# Side-chain chemistry of a nanobody interface with an archaeal toxin

The surface covered by this nanobody (VHH) consists of the target's N-terminal loop and an adjoining helical face, where hydrophobic side chains lie among charged and polar ones. The target is the cytotoxic translational repressor of a toxin-antitoxin stability system from the Stenosarchaea group.

Target sequence: MVAGPKARAFIDLLPVKDQQIIVTTLDRLAAGPWPGKGGDKEKLVLPGGIISYRIHVGRRYTAFYTIDKEAKRVLVHFVMTIEQAHKKYGR

Starting nanobody: QLQLVESGGGLVQAGGSMRLSCAASRNIELLTLGWHRQAPGKQRELVAKIKWDRTEYADSVKGRFTISRDNTKNTVYLQMNSLKVEDTAVYYCAARRLGSTTEYWGQGTQVTVSS

This is the structural model for those sequences.
Amino acid sequence: MVAGPKARAFIDLLPVKDQQIIVTTLDRLAAGPWPGKGGDKEKLVLPGGIISYRIHVGRRYTAFYTIDKEAKRVLVHFVMTIEQAHKKYGR
Amino acid sequence: QLQLVESGGGLVQAGGSMRLSCAASRNIELLTLGWHRQAPGKQRELVAKIKWDRTEYADSVKGRFTISRDNTKNTVYLQMNSLKVEDTAVYYCAARRLGSTTEYWGQGTQVTVSS
């Protein structure tokens, strides 16, 4: 699992308690990045057929990531509030 | 649990170079990692730390030591250049998860700088 610069910047601004919740969720994501029956992860098909994913982090945040199957690596591109995610991506 | 194992220590002449390694038992992407050292009769002191790609150094080692990490190998490094006798110490790797106060420590590796 790798966190991109925008994800890093957002995480660094959060209260310590919220950082801990995000770290716990991202550790679990590294072990199981694929959407399953739990519903916490969702596949997104973006313009141009680009495949992305989202995971809810606690009750307050959403993380957006891609999966590199060849490298067996999860790339977390963004972390934001659920409100921000809805305005930008989930309308 | 997180386990840390240091390696690369030994004897080196003053003015020489040495690279320490610290292998972690888990992914290190979400950790703050650091090197500390303890000379005989002295308290353990911070030498360097790294969080993401940001680094901090003790004044006594700035310009001579470089901390780095390789997340694909779960390893953090300390490159020590222009070594001095006063750099002689046991060097410890330390880690802390983001948002936590719990620290994990390695067993240490001896670095001895001879004149």

Numbering is sequential along each chain and follows no antibody scheme. All structures and binding effects here are computed; none is measured.

In the starting model, binder Glu29 in CDR1 lies along the target's N-terminus, and Leu30 rests against target Met1, Val23 and Leu26. In CDR2, Lys51, Trp52 and Arg54 converge on target Asp12. In CDR3, Arg97 pairs with target Asp27, and Leu98 meets target Val23. Each candidate is built on and compared with the baseline, the best design so far.

## 1. Candidate E29D/R54G

In the E29D/R54G variant, predicted recognition of the target is poorer than in the baseline. Binder Glu29 originally touches target Met1 and Val2 and hydrogen-bonds to the Ala3 backbone, while Arg54 forms a salt bridge with target Asp12. Aspartate has a shorter reach and glycine has no charge, so either edit could be responsible. The variant has no reliable modelled placement.

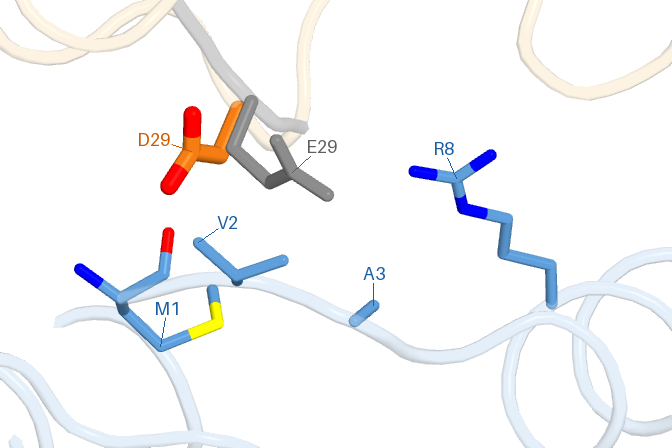
E29D near target Met1, Val2, Ala3 and Arg8, with the variant overlaid on the earlier pose (old side chain gray, new orange, target residues blue). Here and below, any dashes link polar atoms that lie close in one sampled model; the text goes by what most predictions agree on, which may be fewer bonds.

## 2. Candidate G99F

G99F is predicted to make the nanobody bind worse. Gly99 in CDR3 only grazes target Val16, Gln19 and Gln20. A phenyl ring may lack room there, although the new complex is too uncertain to show this.

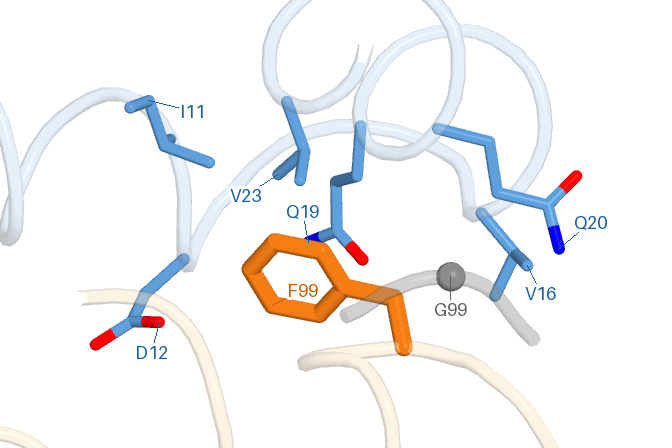
G99F beside target Val16, Gln19, Gln20 and their neighbours.

## 3. Candidate E29D/R54L/L98I/G99K

With E29D/R54L/L98I/G99K, the modelled complex seems more loosely bound. The edits shorten binder Glu29, remove a charged partner of target Asp12, reshape the side chain meeting target Val23 and put a long cation at binder position 99. No dependable pose emerges, and their effects cannot be separated.

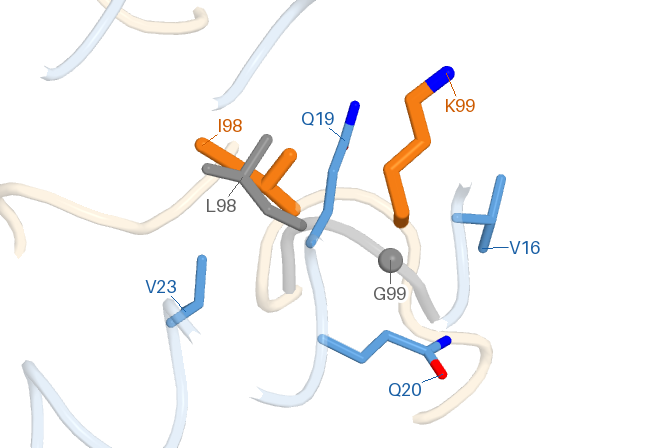
G99K and L98I with target Val16, Gln19, Gln20 and Val23.

## 4. Candidate N27Y/W52G

N27Y/W52G appears detrimental to predicted binding. Binder Asn27 in CDR1 only brushes target Met1, whereas Trp52 lies against target Ala3 and Arg8 and hydrogen-bonds to Asp12. Losing the indole is a plausible cause, but the tyrosine may contribute, and the new contacts are unresolved.

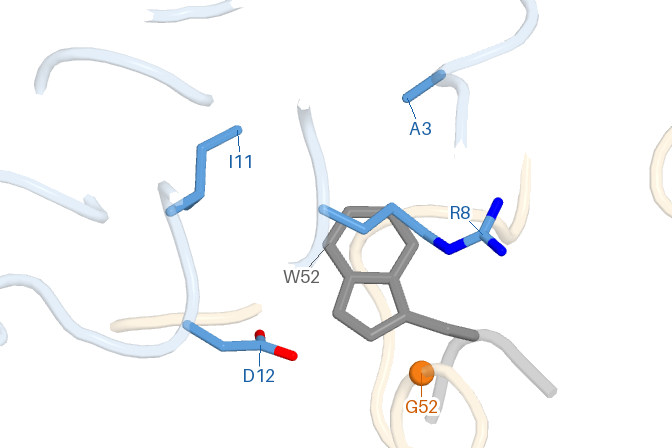
W52G with target Ala3, Arg8, Ile11 and Asp12.

## 5. Candidate G99A

In the G99A variant, computed recognition falls below that of the baseline. Adding just a methyl group near target Val16, Gln19 and Gln20 leaves the binder without a trustworthy placement. Since both alanine and phenylalanine do poorly, the loop may need glycine's close approach or backbone freedom.

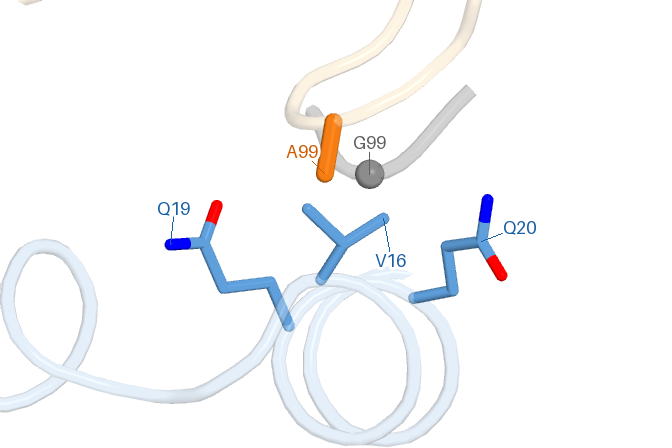
G99A with target Val16, Gln19 and Gln20.

## 6. Candidate R97Y/G99Y

R97Y/G99Y is expected to make the nanobody bind worse. It removes the charge that pairs with target Asp27 and again replaces binder Gly99, and the resulting geometry is uncertain. Because replacing that glycine can be harmful alone, this says little about tyrosine at position 97.

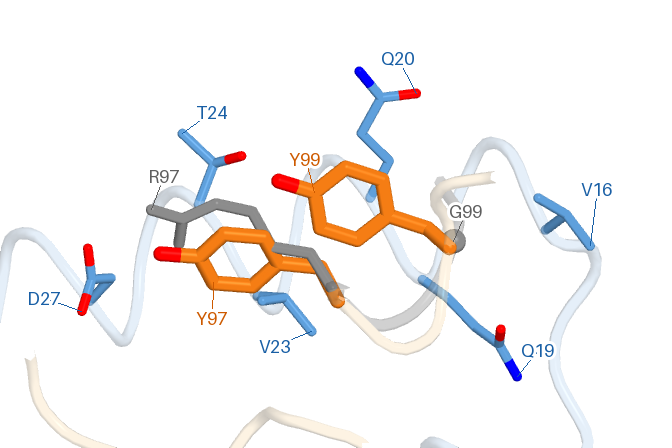
G99Y and R97Y with target Gln19, Gln20, Val23, Asp27 and their neighbours.

## 7. Candidate R97W

With R97W, the modelled complex seems far more tightly bound. Binder position 97 trades its salt bridge with target Asp27 for indole packing against target Val23. Binder Arg26 now pairs with Asp27, and binder Asn27 settles against target Met1, hydrogen-bonding to its backbone. The gain plausibly comes from covering hydrophobic surface while the acid keeps a partner. This candidate becomes the baseline.

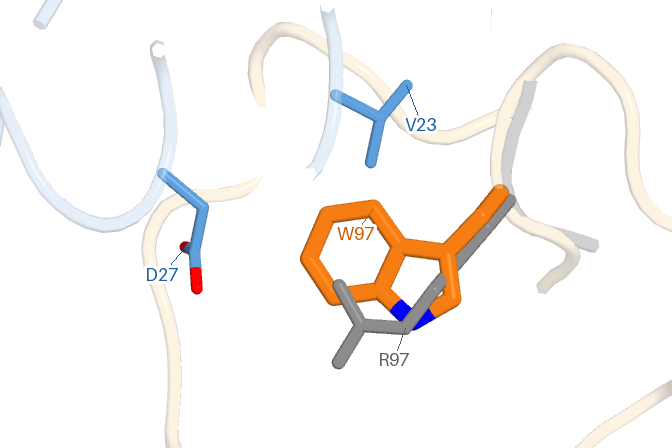
R97W with target Val23 and Asp27.

## 8. Candidate E29D/G99A

E29D/G99A appears strongly detrimental to predicted binding. In the current baseline, binder Glu29 both hydrogen-bonds to the target Ala3 backbone and forms a salt bridge with target Arg8, and the Gly99 backbone hydrogen-bonds to target Gln20. The variant cannot be placed reliably. Aspartate may be too short to reach both partners, but G99A is already unfavorable alone.

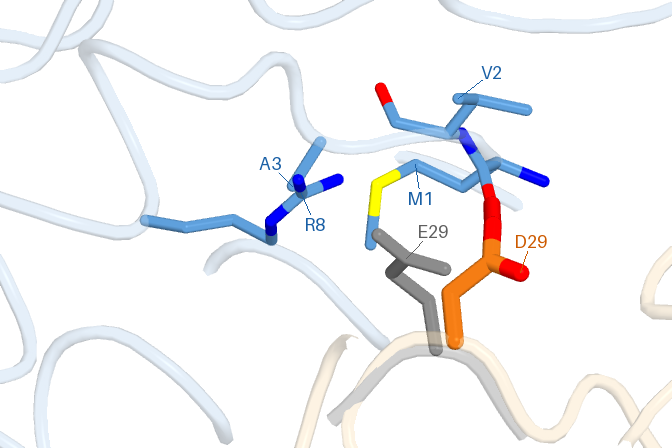
E29D with target Met1, Val2, Ala3 and Arg8.

## 9. Candidate N27Q/L30F/R54S/G99S

In the N27Q/L30F/R54S/G99S variant, predicted recognition is far poorer than in the baseline. Two CDR1 side chains touching target Met1 grow, a salt-bridge partner of target Asp12 disappears, and binder Gly99 gains a side chain. Without a credible pose, no single edit can be blamed.

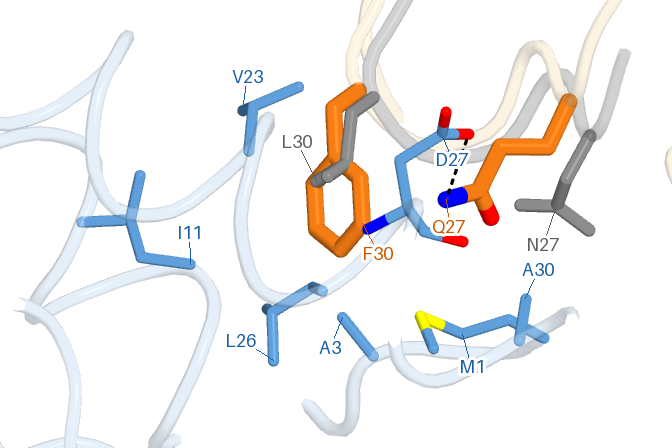
L30F and N27Q with target Met1, Val23, Leu26, Ala30 and their neighbours.

## 10. Candidate N27F

N27F is predicted to make the nanobody bind much worse. Binder Asn27 sits against target Met1 and Ala30 and hydrogen-bonds to the Met1 backbone. Phenylalanine replaces a small polar amide with a bulky ring that may fit poorly here, though no firm structure supports that inference.

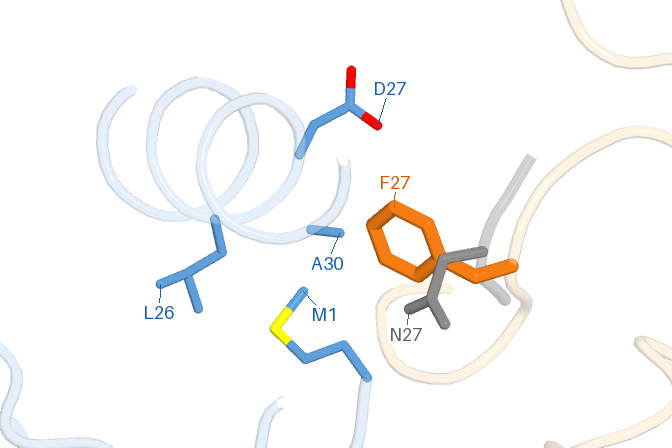
N27F with target Met1, Leu26, Asp27 and Ala30.

## 11. Candidate L98M

With L98M, the modelled complex seems more loosely bound. In the baseline, binder Leu98 lightly touches target Ile11, Gln19, Gln20 and Val23. Methionine keeps these faint contacts except that with Ile11, while binder Trp97 gains contact with target Asp27. Such small shifts hardly explain the loss; a branched, less flexible side chain may suit the site better.

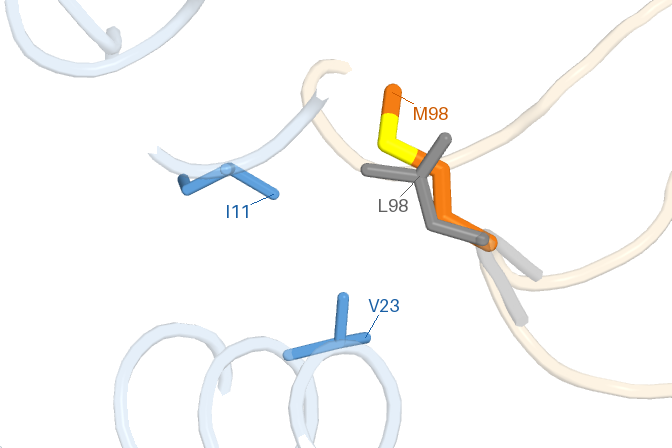
L98M with target Ile11 and Val23.

## 12. Candidate E29D/R54S/G99P/T101R

E29D/R54S/G99P/T101R appears highly detrimental to computed binding. The first two edits alter partners of target Arg8 and Asp12, and proline constrains the backbone that bonds to target Gln20. Binder Thr101 in CDR3 has no persistent contact to lose. The new arrangement is undetermined, and the R97W design remains the baseline.

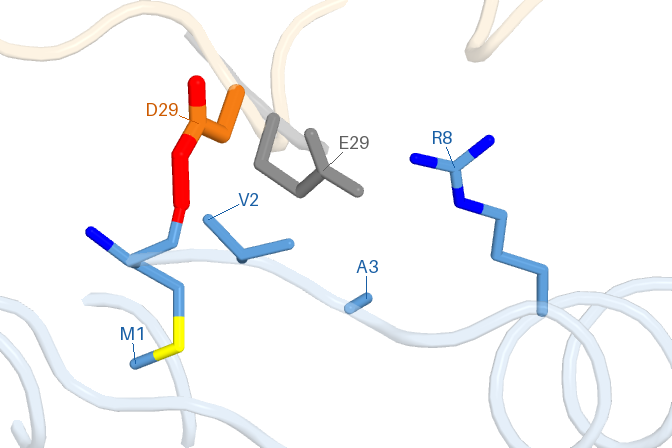
E29D beside target Met1, Val2, Ala3 and Arg8.

## 13. Candidate N27E/L30F/T55P/L98I

In the N27E/L30F/T55P/L98I variant, predicted recognition improves over the baseline. Binder Phe30 retains leucine's contacts with target Met1, Val23 and Leu26 and extends to Ala3 and Asp27. Binder Ile98 sits firmly against target Gln19 and Val23, which leucine only grazes. Binder Glu27 gives up asparagine's contacts, so these appear dispensable here, and position 55 in CDR2 has no lasting contact before or after.

Elsewhere, binder Trp97 shifts from target Val23 to Asp27, binder Glu29 loses its packing against target Ala3, and binder Arg69 is no longer near the like-charged target Arg8. Fuller packing and less repulsion could explain the gain, but no edit is isolated. All four are carried forward, including L30F and L98I, which earlier appear in losing combinations that also replace Arg54 and Gly99.

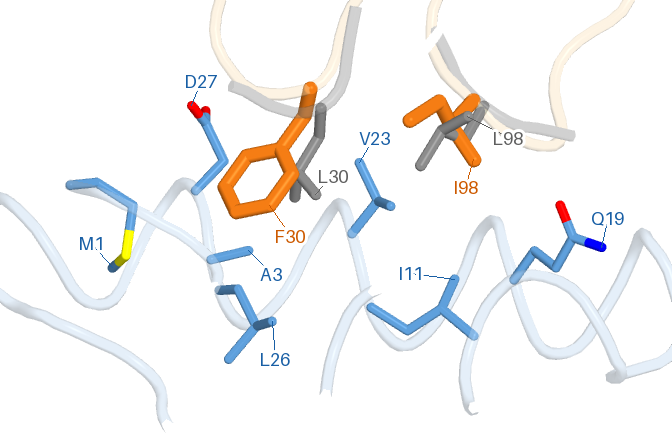
L30F and L98I with target Met1, Ala3, Ile11, Gln19, Val23, Leu26 and Asp27.

## 14. Candidate T32V/K51R

T32V/K51R is expected to make the nanobody bind better. Binder Arg51 preserves lysine's salt bridge with target Asp12 and adds a hydrogen bond to target Gln19, as a guanidinium group can donate in several directions. Position 32 in CDR1 makes no stable contact in either form. Arginine offers the more visible explanation, but valine may help indirectly. Both join the baseline.

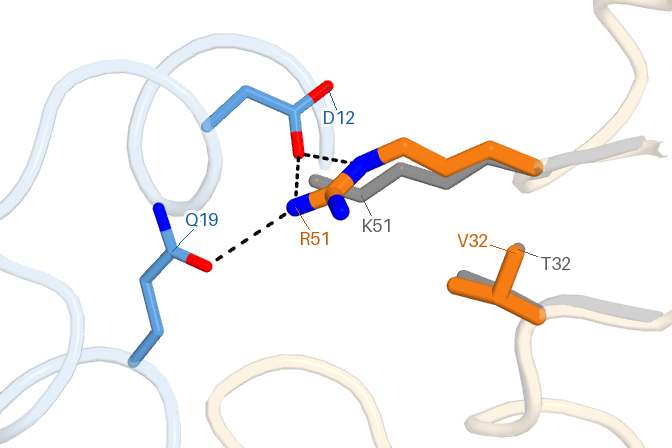
K51R and T32V with target Asp12 and Gln19.

## 15. Candidate L31W

With L31W, the modelled complex seems more tightly bound. Neither side chain at this CDR1 position consistently touches the target, yet binder Trp97 now lies against target Thr24 and hydrogen-bonds to it. The effect is probably indirect, perhaps through the positioning of CDR3. The edit is retained.

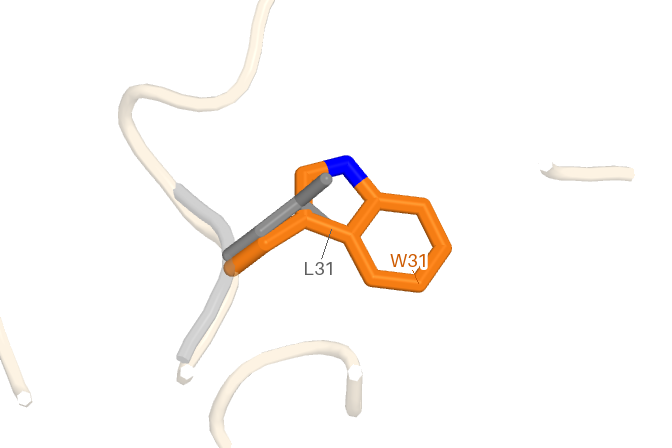
L31W, with no target residue close enough to be drawn.

## 16. Candidate W52L

W52L appears strongly detrimental to predicted binding. Binder Trp52 covers target Arg8 and Ile11 and hydrogen-bonds to Asp12. Leucine touches Ile11 and Asp12 but cannot donate that bond, and binder Phe30 loses contact with target Asp27. New packing of binder Glu29 against target Arg8 and a hydrogen bond from the Ile98 backbone to target Gln20 do not compensate. The site seems to favor the indole's breadth and NH group, and Trp52 is kept.

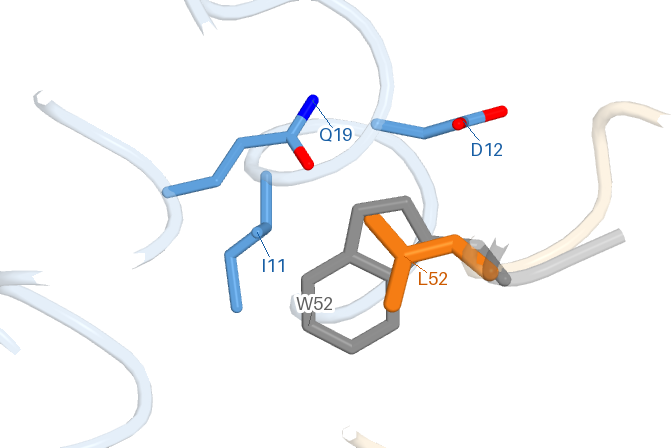
W52L with target Ile11, Asp12 and Gln19, the old binder overlaid on the new pose.

## The resulting design and the target's preferences

The best design overall is candidate 15, carrying N27E/L30F/L31W/T32V/K51R/T55P/R97W/L98I. It is predicted to bind far better than the starting nanobody, and its interface is modelled with confidence.

Final nanobody: QLQLVESGGGLVQAGGSMRLSCAASREIEFWVLGWHRQAPGKQRELVAKIRWDRPEYADSVKGRFTISRDNTKNTVYLQMNSLKVEDTAVYYCAARWIGSTTEYWGQGTQVTVSS

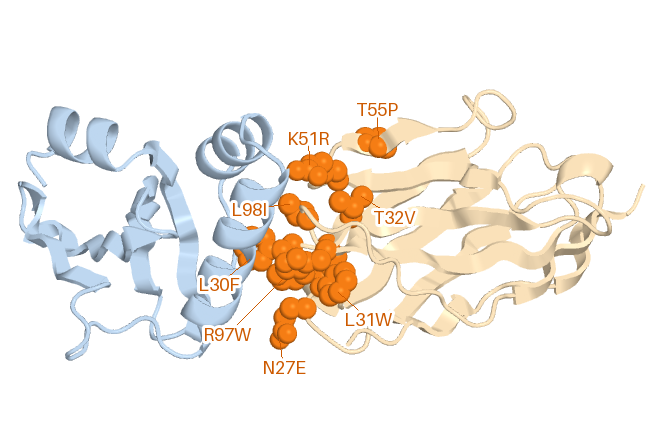
The whole final complex, with the target pale blue, the binder pale orange and side chains that differ from the start as orange spheres.

The predictions favor a binder that surrounds target Val23 with hydrophobic side chains: phenylalanine at 30, tryptophan at 97 and a branched aliphatic residue at 98, with Trp31 apparently helping indirectly. Around this center they favor complementary polar groups. Binder Arg26 pairs with target Asp27, Glu29 reaches target Arg8 and the Ala3 backbone, and Arg51, Trp52 and Arg54 engage target Asp12.

Single edits argue against phenylalanine at binder position 27, leucine at 52, methionine at 98 and even a small side chain in place of Gly99. Shortening Glu29 or replacing Arg54 also accompanies weaker predicted binding, although only in combination with other edits, so the case for preserving those two is less certain.